User: How does this 74-residue minibinder sit on its target, a cell wall-associated NlpC family hydrolase from Streptomyces?

Target: MELGDAVPASNRGAAALAAAKSKVGTPYVWGATGPNSFDCSGLTSWAFAQAGYTIPRMSQDQANAGTRIASQSALKPGDLVIFYGDLHHVGFYAGNGQVLHAPKPGANVRYESINNMPYMFGVRI

Starting design: LSEEYFEERREEYYEILREMLLETWEKYGVEMSDKEKEKTIKDMSKFYTKFFKKYVKKNGDGITFKEYVELMQY

The two are predicted to dock like this:
């Protein structure tokens, strides 16, 4: 049970983030939705499915699947974070300025600073 | 180009994307269930067809669907 006095991320997001954390080190593959490889939105959609929720498969559609969070300061662990002007990349906000994501071919699911990619907005499912 | 142009090519685009995904999944040993593979092909085909149509309407038909998908992977 979370005991903090701040409004937590939704139970969906927190559960999805927990599932995604179990996949750190898993390789990126275009079109993959787990369990042994993922692309960026394949990881987020897989993670929400583990928590019992369906979100759209593609990052651009995930960008419209919840409440938009304009300011990084309002992000909570478990929120989705959308990057680049064409919204082609998505990850989980993991707290402390970190994003958990499947980044690109040749890389693995990993934590990375939210400042390494051009932040557009967060999405709370 | 007209909506009829893209409607006539919808099955072709689906099959092109399906083959690209199957090749990628085989190459990298992806362990998705047949049900999840089928769903992914359907979802991604719908997405890329929609965005290729927008691209061609704005920029002309100077690249093929397959070339568009290859460009957008990275």

Reply: The structures and binding changes here all come from computer prediction rather than experiment. The binder's three helices surround the target's loop residue W30 with L17, M20, L21, T24, M44, Y48, V69 and Q73. The binder loop from G29 to M32 lies along target V29, A32, T33 and N36. On the binder's second helix, D43 meets target R57, F47 rests against target M58 and Q60, and K50 forms a salt bridge with target D61.

User: Would E31->K/K50->R be preferred over the starting design?

Reply: Yes, it is predicted to bind better. Like E31, K31 touches target N36 and hydrogen-bonds to it through the backbone, while R50 keeps the salt bridge to target D61. The contacts don't explain the gain, and neither substitution can take sole credit. This becomes the working design.

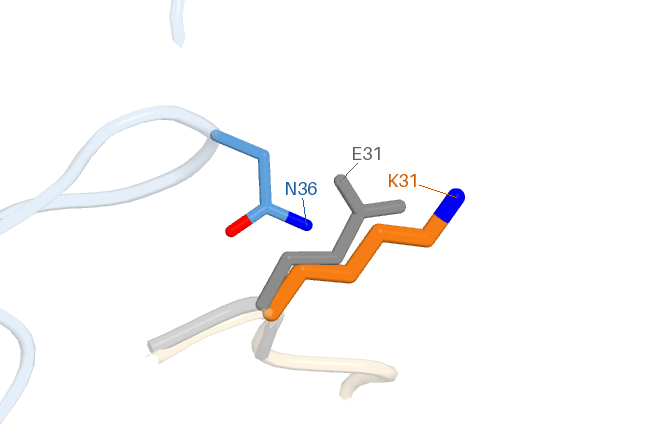
E31->K is shown beside target N36, with the old side chain gray, the new one orange and the target blue. Dashes in these pictures mark polar contacts in a single prediction; the discussion ignores those that don't recur across predictions.

User: I'm worried E12->K might wreck binding. Should I be?

Reply: No, a large gain is predicted, and K12 joins the working design. Neither side chain at this first-helix position steadily touches the target. Elsewhere, binder E36 gains packing against target T33 and binder F51 loses it against target Q60. The charge reversal may act indirectly, but the cause is unclear.

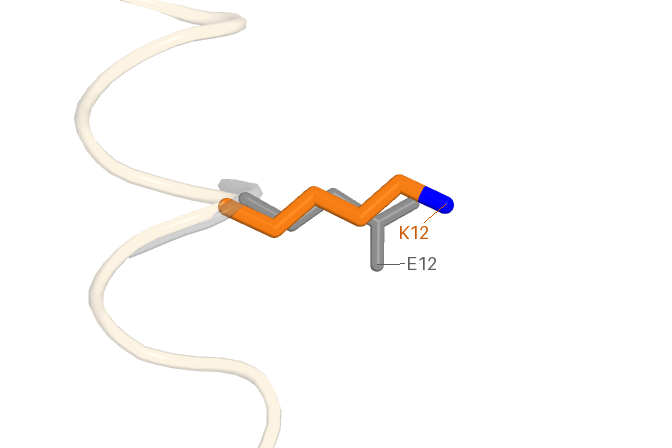
E12->K is shown, with no target residue near enough to draw.

User: I'm thinking about V30->I/R50->K. Worth it?

Reply: Probably not; predicted binding falls sharply. In the working design, V30 nestles against target V29 and A32, and R50 pairs with target D61. The variant has no reliable placement on the target, and this pair alone can't show which substitution is responsible.

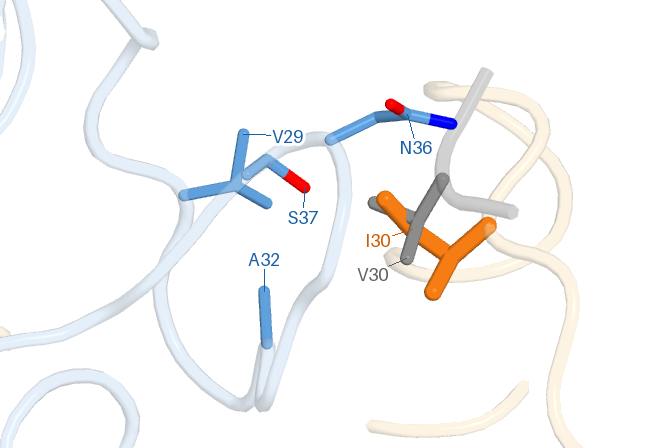
V30->I is shown with target V29, A32, N36 and S37.

User: Would L21->W engage the target better than the working design?

Reply: No, it is predicted to bind far worse. L21, on the first helix, lies against target W30, whereas the variant finds no dependable binding position. A bulky indole probably overfills the space that leucine fits.

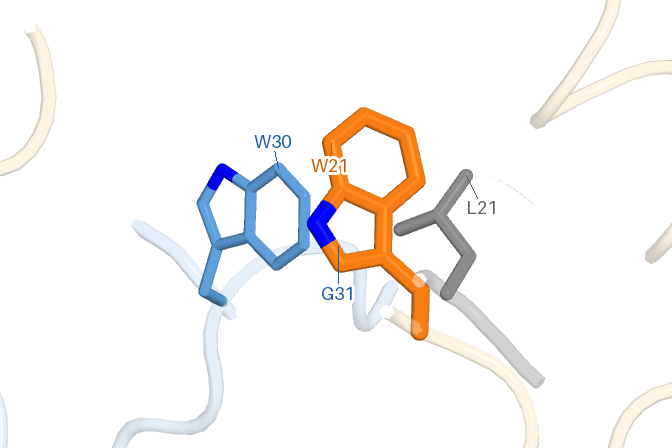
L21->W is laid onto the earlier design's pose, beside target W30 and G31.

User: Should I worry about L17->N?

Reply: Yes, binding is predicted to worsen. L17 touches target W30 from the first helix, but asparagine makes no lasting contact. A small polar amide is probably a poor replacement for leucine against an aromatic ring.

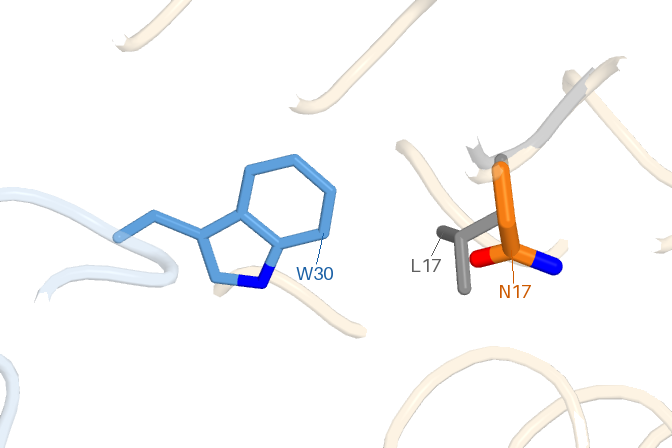
L17->N is shown with target W30.

User: Is V30->I worth trying by itself?

Reply: Probably not; a large drop is predicted. Valine's fit against target V29 and A32 gives way to an uncertain placement of the whole binder. This substitution alone is therefore enough to account for the earlier paired loss, and the loop may lack room for even an extra methyl group.

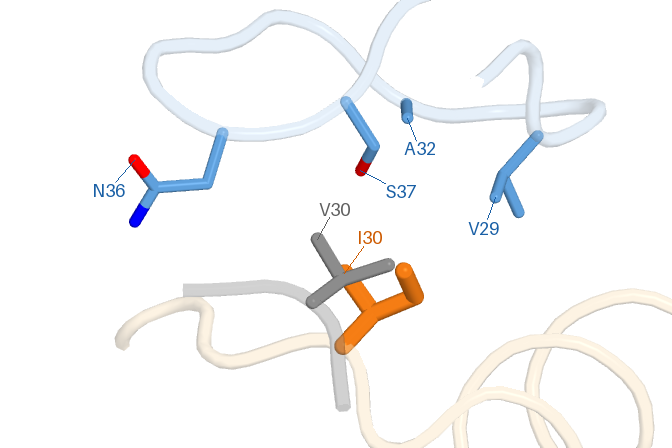
V30->I appears among target V29, A32, N36 and S37.

User: Would Y74->N be preferred over the working design?

Reply: Yes, predicted binding improves, so N74 is carried forward. The binder's terminal tyrosine touches target H88 in the preceding design, while asparagine has no steady partner. Binder F51 also regains contact with target Q60. Removing the ring may let the binder settle better, though the contacts don't establish that.

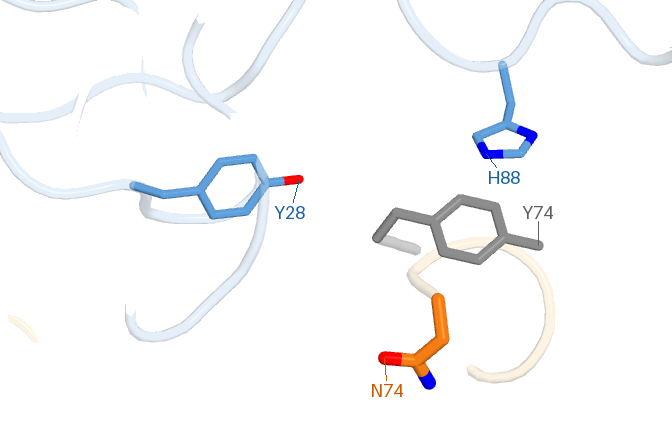
Y74->N is shown with target Y28 and H88.

User: Could Q73->I damage binding?

Reply: It seems not; predicted binding is about the same. Glutamine and isoleucine both reach target W30 from the third helix, so the amide appears dispensable. The working design keeps Q73.

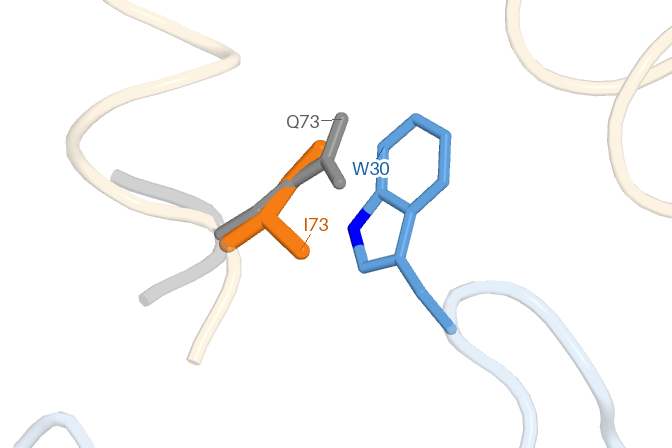
Q73->I is shown beside target W30.

User: What about Q73->M? Worth it?

Reply: Not for binding; no real change is expected. Methionine lies against target W30 as glutamine does, suggesting that extra hydrophobicity adds little here. Q73 stays.

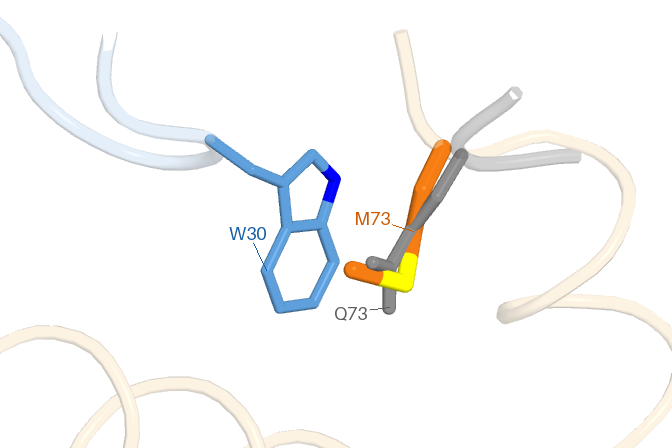
Q73->M is shown beside target W30.

User: Would M20->G beat the working design?

Reply: No, the working design is predicted to bind better. M20 covers part of target W30, which glycine only grazes. Losing the side chain probably opens the pocket, and glycine may also loosen the first helix.

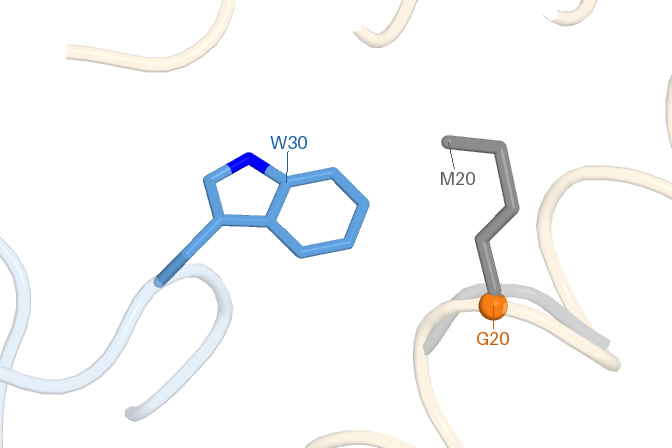
M20->G is shown with target W30.

User: I'm worried about Y48->M. Should I be?

Reply: Yes, binding is predicted to worsen greatly. From the second helix, Y48 hydrogen-bonds to target W30 and presses against both it and target M58. Methionine keeps only a faint touch on the latter. It lacks tyrosine's ring and hydroxyl, and either loss could matter.

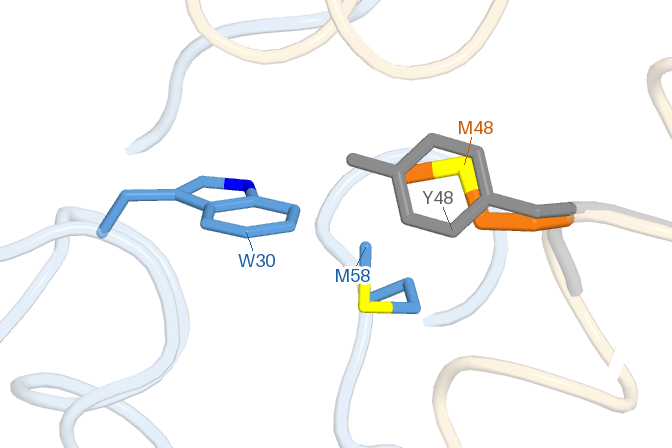
Y48->M is shown with target W30 and M58.

User: I'm considering L17->P/E36->K. Is it worthwhile?

Reply: Probably not; predicted binding falls steeply, and the binder sits differently. L17's packing against target W30 and E36's hydrogen bond to target T33 both disappear, with no steady contact from either replacement. Proline may disrupt the first helix, and lysine's side chain cannot accept a hydrogen bond, but their effects can't be separated.

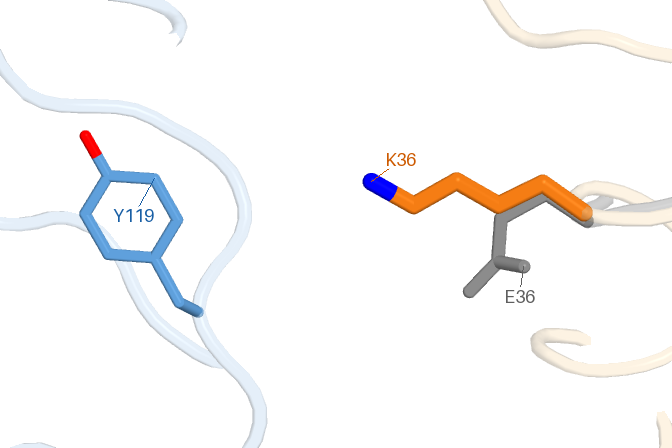
E36->K is shown near target Y119, with the old binder laid onto the new pose.

User: Would L21->I/F47->H be preferred for engaging the target?

Reply: No, it is predicted to bind less well. I21 still meets target W30, and H47 still meets target M58 and Q60, though binder M44 loses touch with target R57. Isoleucine's different branching or histidine's greater polarity could make for a poorer fit with the same partners.

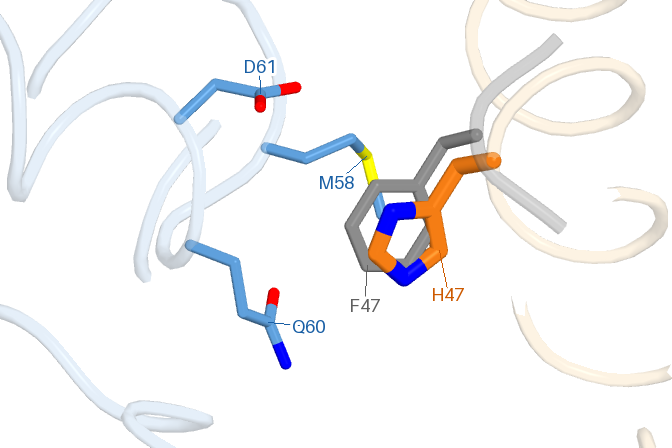
F47->H is shown with target M58, Q60 and D61.

User: Is F47->R/Q73->Y cause for concern?

Reply: Yes, much weaker binding is predicted. Y73 retains the contact with target W30. R47 stays against target M58 but leaves target Q60 and forms a salt bridge with target D61, while binder R50 loses its own. The new bridge may merely displace the old one, although tyrosine's bulk could also contribute.

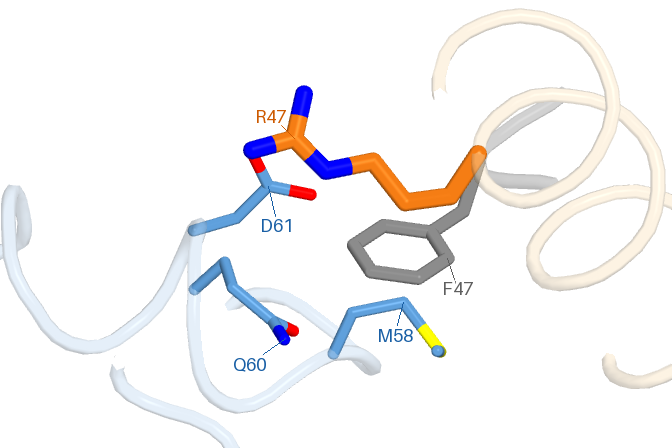
F47->R is shown with target M58, Q60 and D61.

User: Is T49->M worth making?

Reply: Not for binding, which is expected to stay about level. Neither residue at this second-helix position has a steady target partner. Binder F51 loses its contact with target Q60, apparently at little cost. The working design keeps T49.

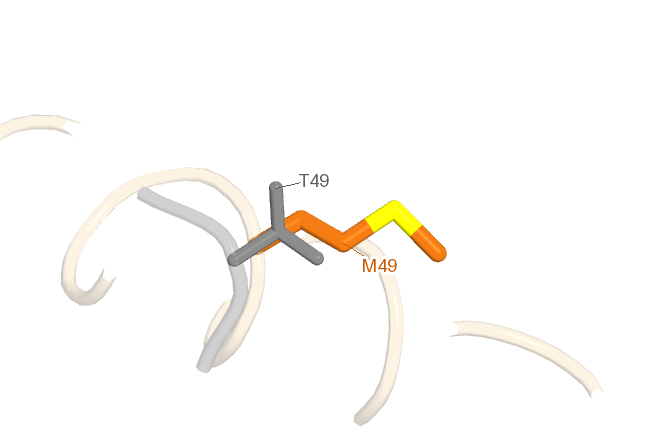
T49->M is shown, with no target residue close enough to include.

User: Would M44->W do better than the working design?

Reply: No, its predicted binding is far weaker. M44 reaches from the second helix in among target W30, G31, R57 and M58, and with tryptophan the binder can't be placed reliably. A flexible chain probably fits this recess where a broad, rigid ring cannot.

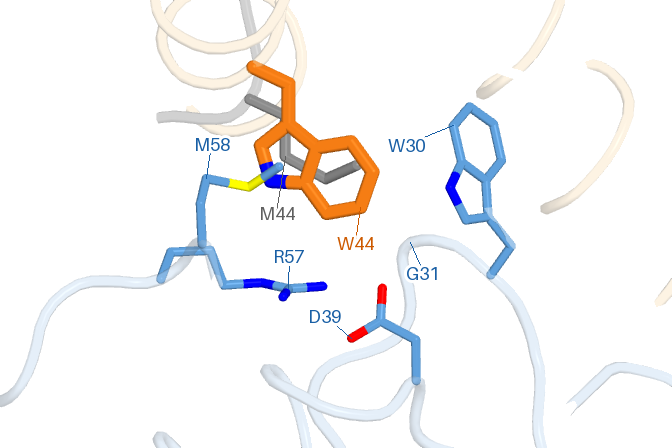
M44->W is shown among target W30, G31, D39, R57 and M58.

User: Should I worry that L17->D/V69->R might hurt binding?

Reply: Yes, a severe loss is predicted. L17 and V69 flank target W30 from the first and third helices, and the variant has no convincing bound arrangement. Burying charge in this hydrophobic pocket is probably costly, though either substitution could dominate.

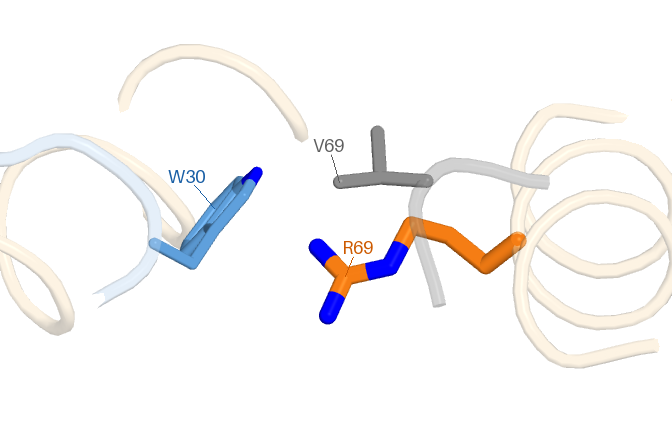
V69->R is shown by target W30, with the variant laid onto the earlier design's pose.

User: I'm thinking about L21->E/F47->I. Worth it?

Reply: Probably not; binding is predicted to fall a long way. L21 normally contacts target W30, and F47 target M58 and Q60, but this variant's position is uncertain. A carboxylate beside the indole, the loss of phenylalanine's flat face, or both may be responsible.

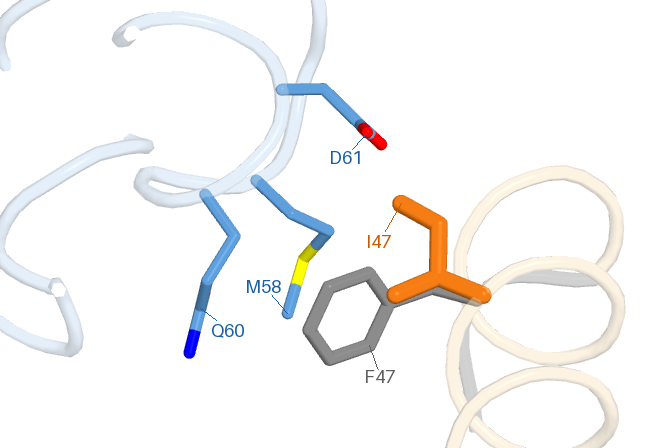
F47->I is shown by target M58, Q60 and D61, with the variant laid onto the earlier design's pose.

User: Would E36->L/T40->E be preferred over the working design?

Reply: No, predicted binding is weaker, and the binder shifts to another pose. On the second helix, L36 loses glutamate's hydrogen bond to target T33 and finds no steady partner. T40 brushes target G31, T33 and R57, whereas E40 skims target G85 and M120. Either the missing bond or the larger, charged residue at position 40 might drive the move.

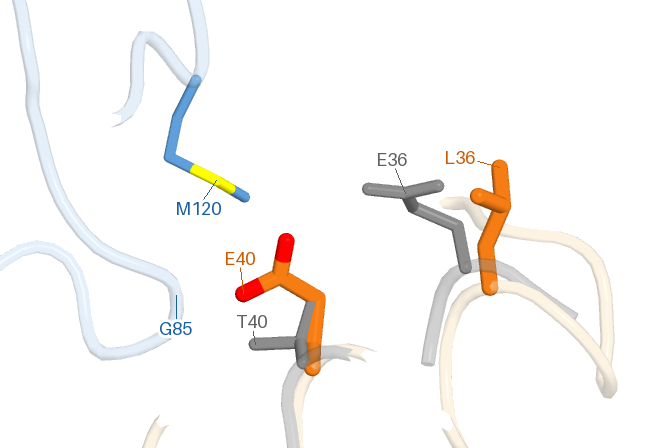
E36->L/T40->E is shown near target G85 and M120, with the old binder laid onto the new pose.

User: Which design ranks highest overall?

Reply: The one carrying E12->K/E31->K/K50->R/Y74->N. It is predicted to bind far better than the start, with a confidently modelled interface.

Final design: LSEEYFEERREKYYEILREMLLETWEKYGVKMSDKEKEKTIKDMSKFYTRFFKKYVKKNGDGITFKEYVELMQN

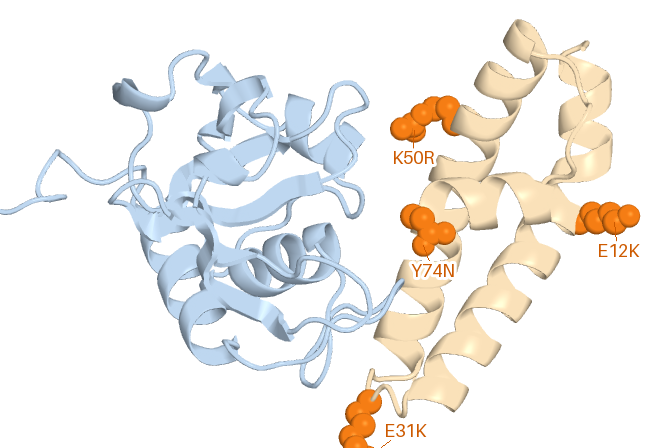
The whole final complex is shown with the target pale blue, the binder pale orange and the side chains that differ from the start as orange spheres.

User: What does this target want from a binder?

Reply: The predictions favor a snug, largely hydrophobic pocket around target W30, built from binder L17, M20 and L21, a flexible M44, and Y48 with its ring and hydrogen bond. They also favor a compact valine at binder position 30, against target V29 and A32. Binder F47 against target M58 and Q60, and binder E36 bonded to target T33, look worth keeping, though that evidence comes from paired substitutions. The best design also keeps a positive side chain at position 50, facing target D61.

Outside the pocket, the predictions favor binder K12 and N74 for reasons the contacts leave open, and K31 with R50 as a pair. Binder position 73 accepts glutamine, isoleucine or methionine, and position 49 threonine or methionine. The predictions argue against enlarging binder residues 21, 30 or 44, stripping away side chains that enclose target W30, or replacing the pocket's hydrophobic lining with polar or charged groups.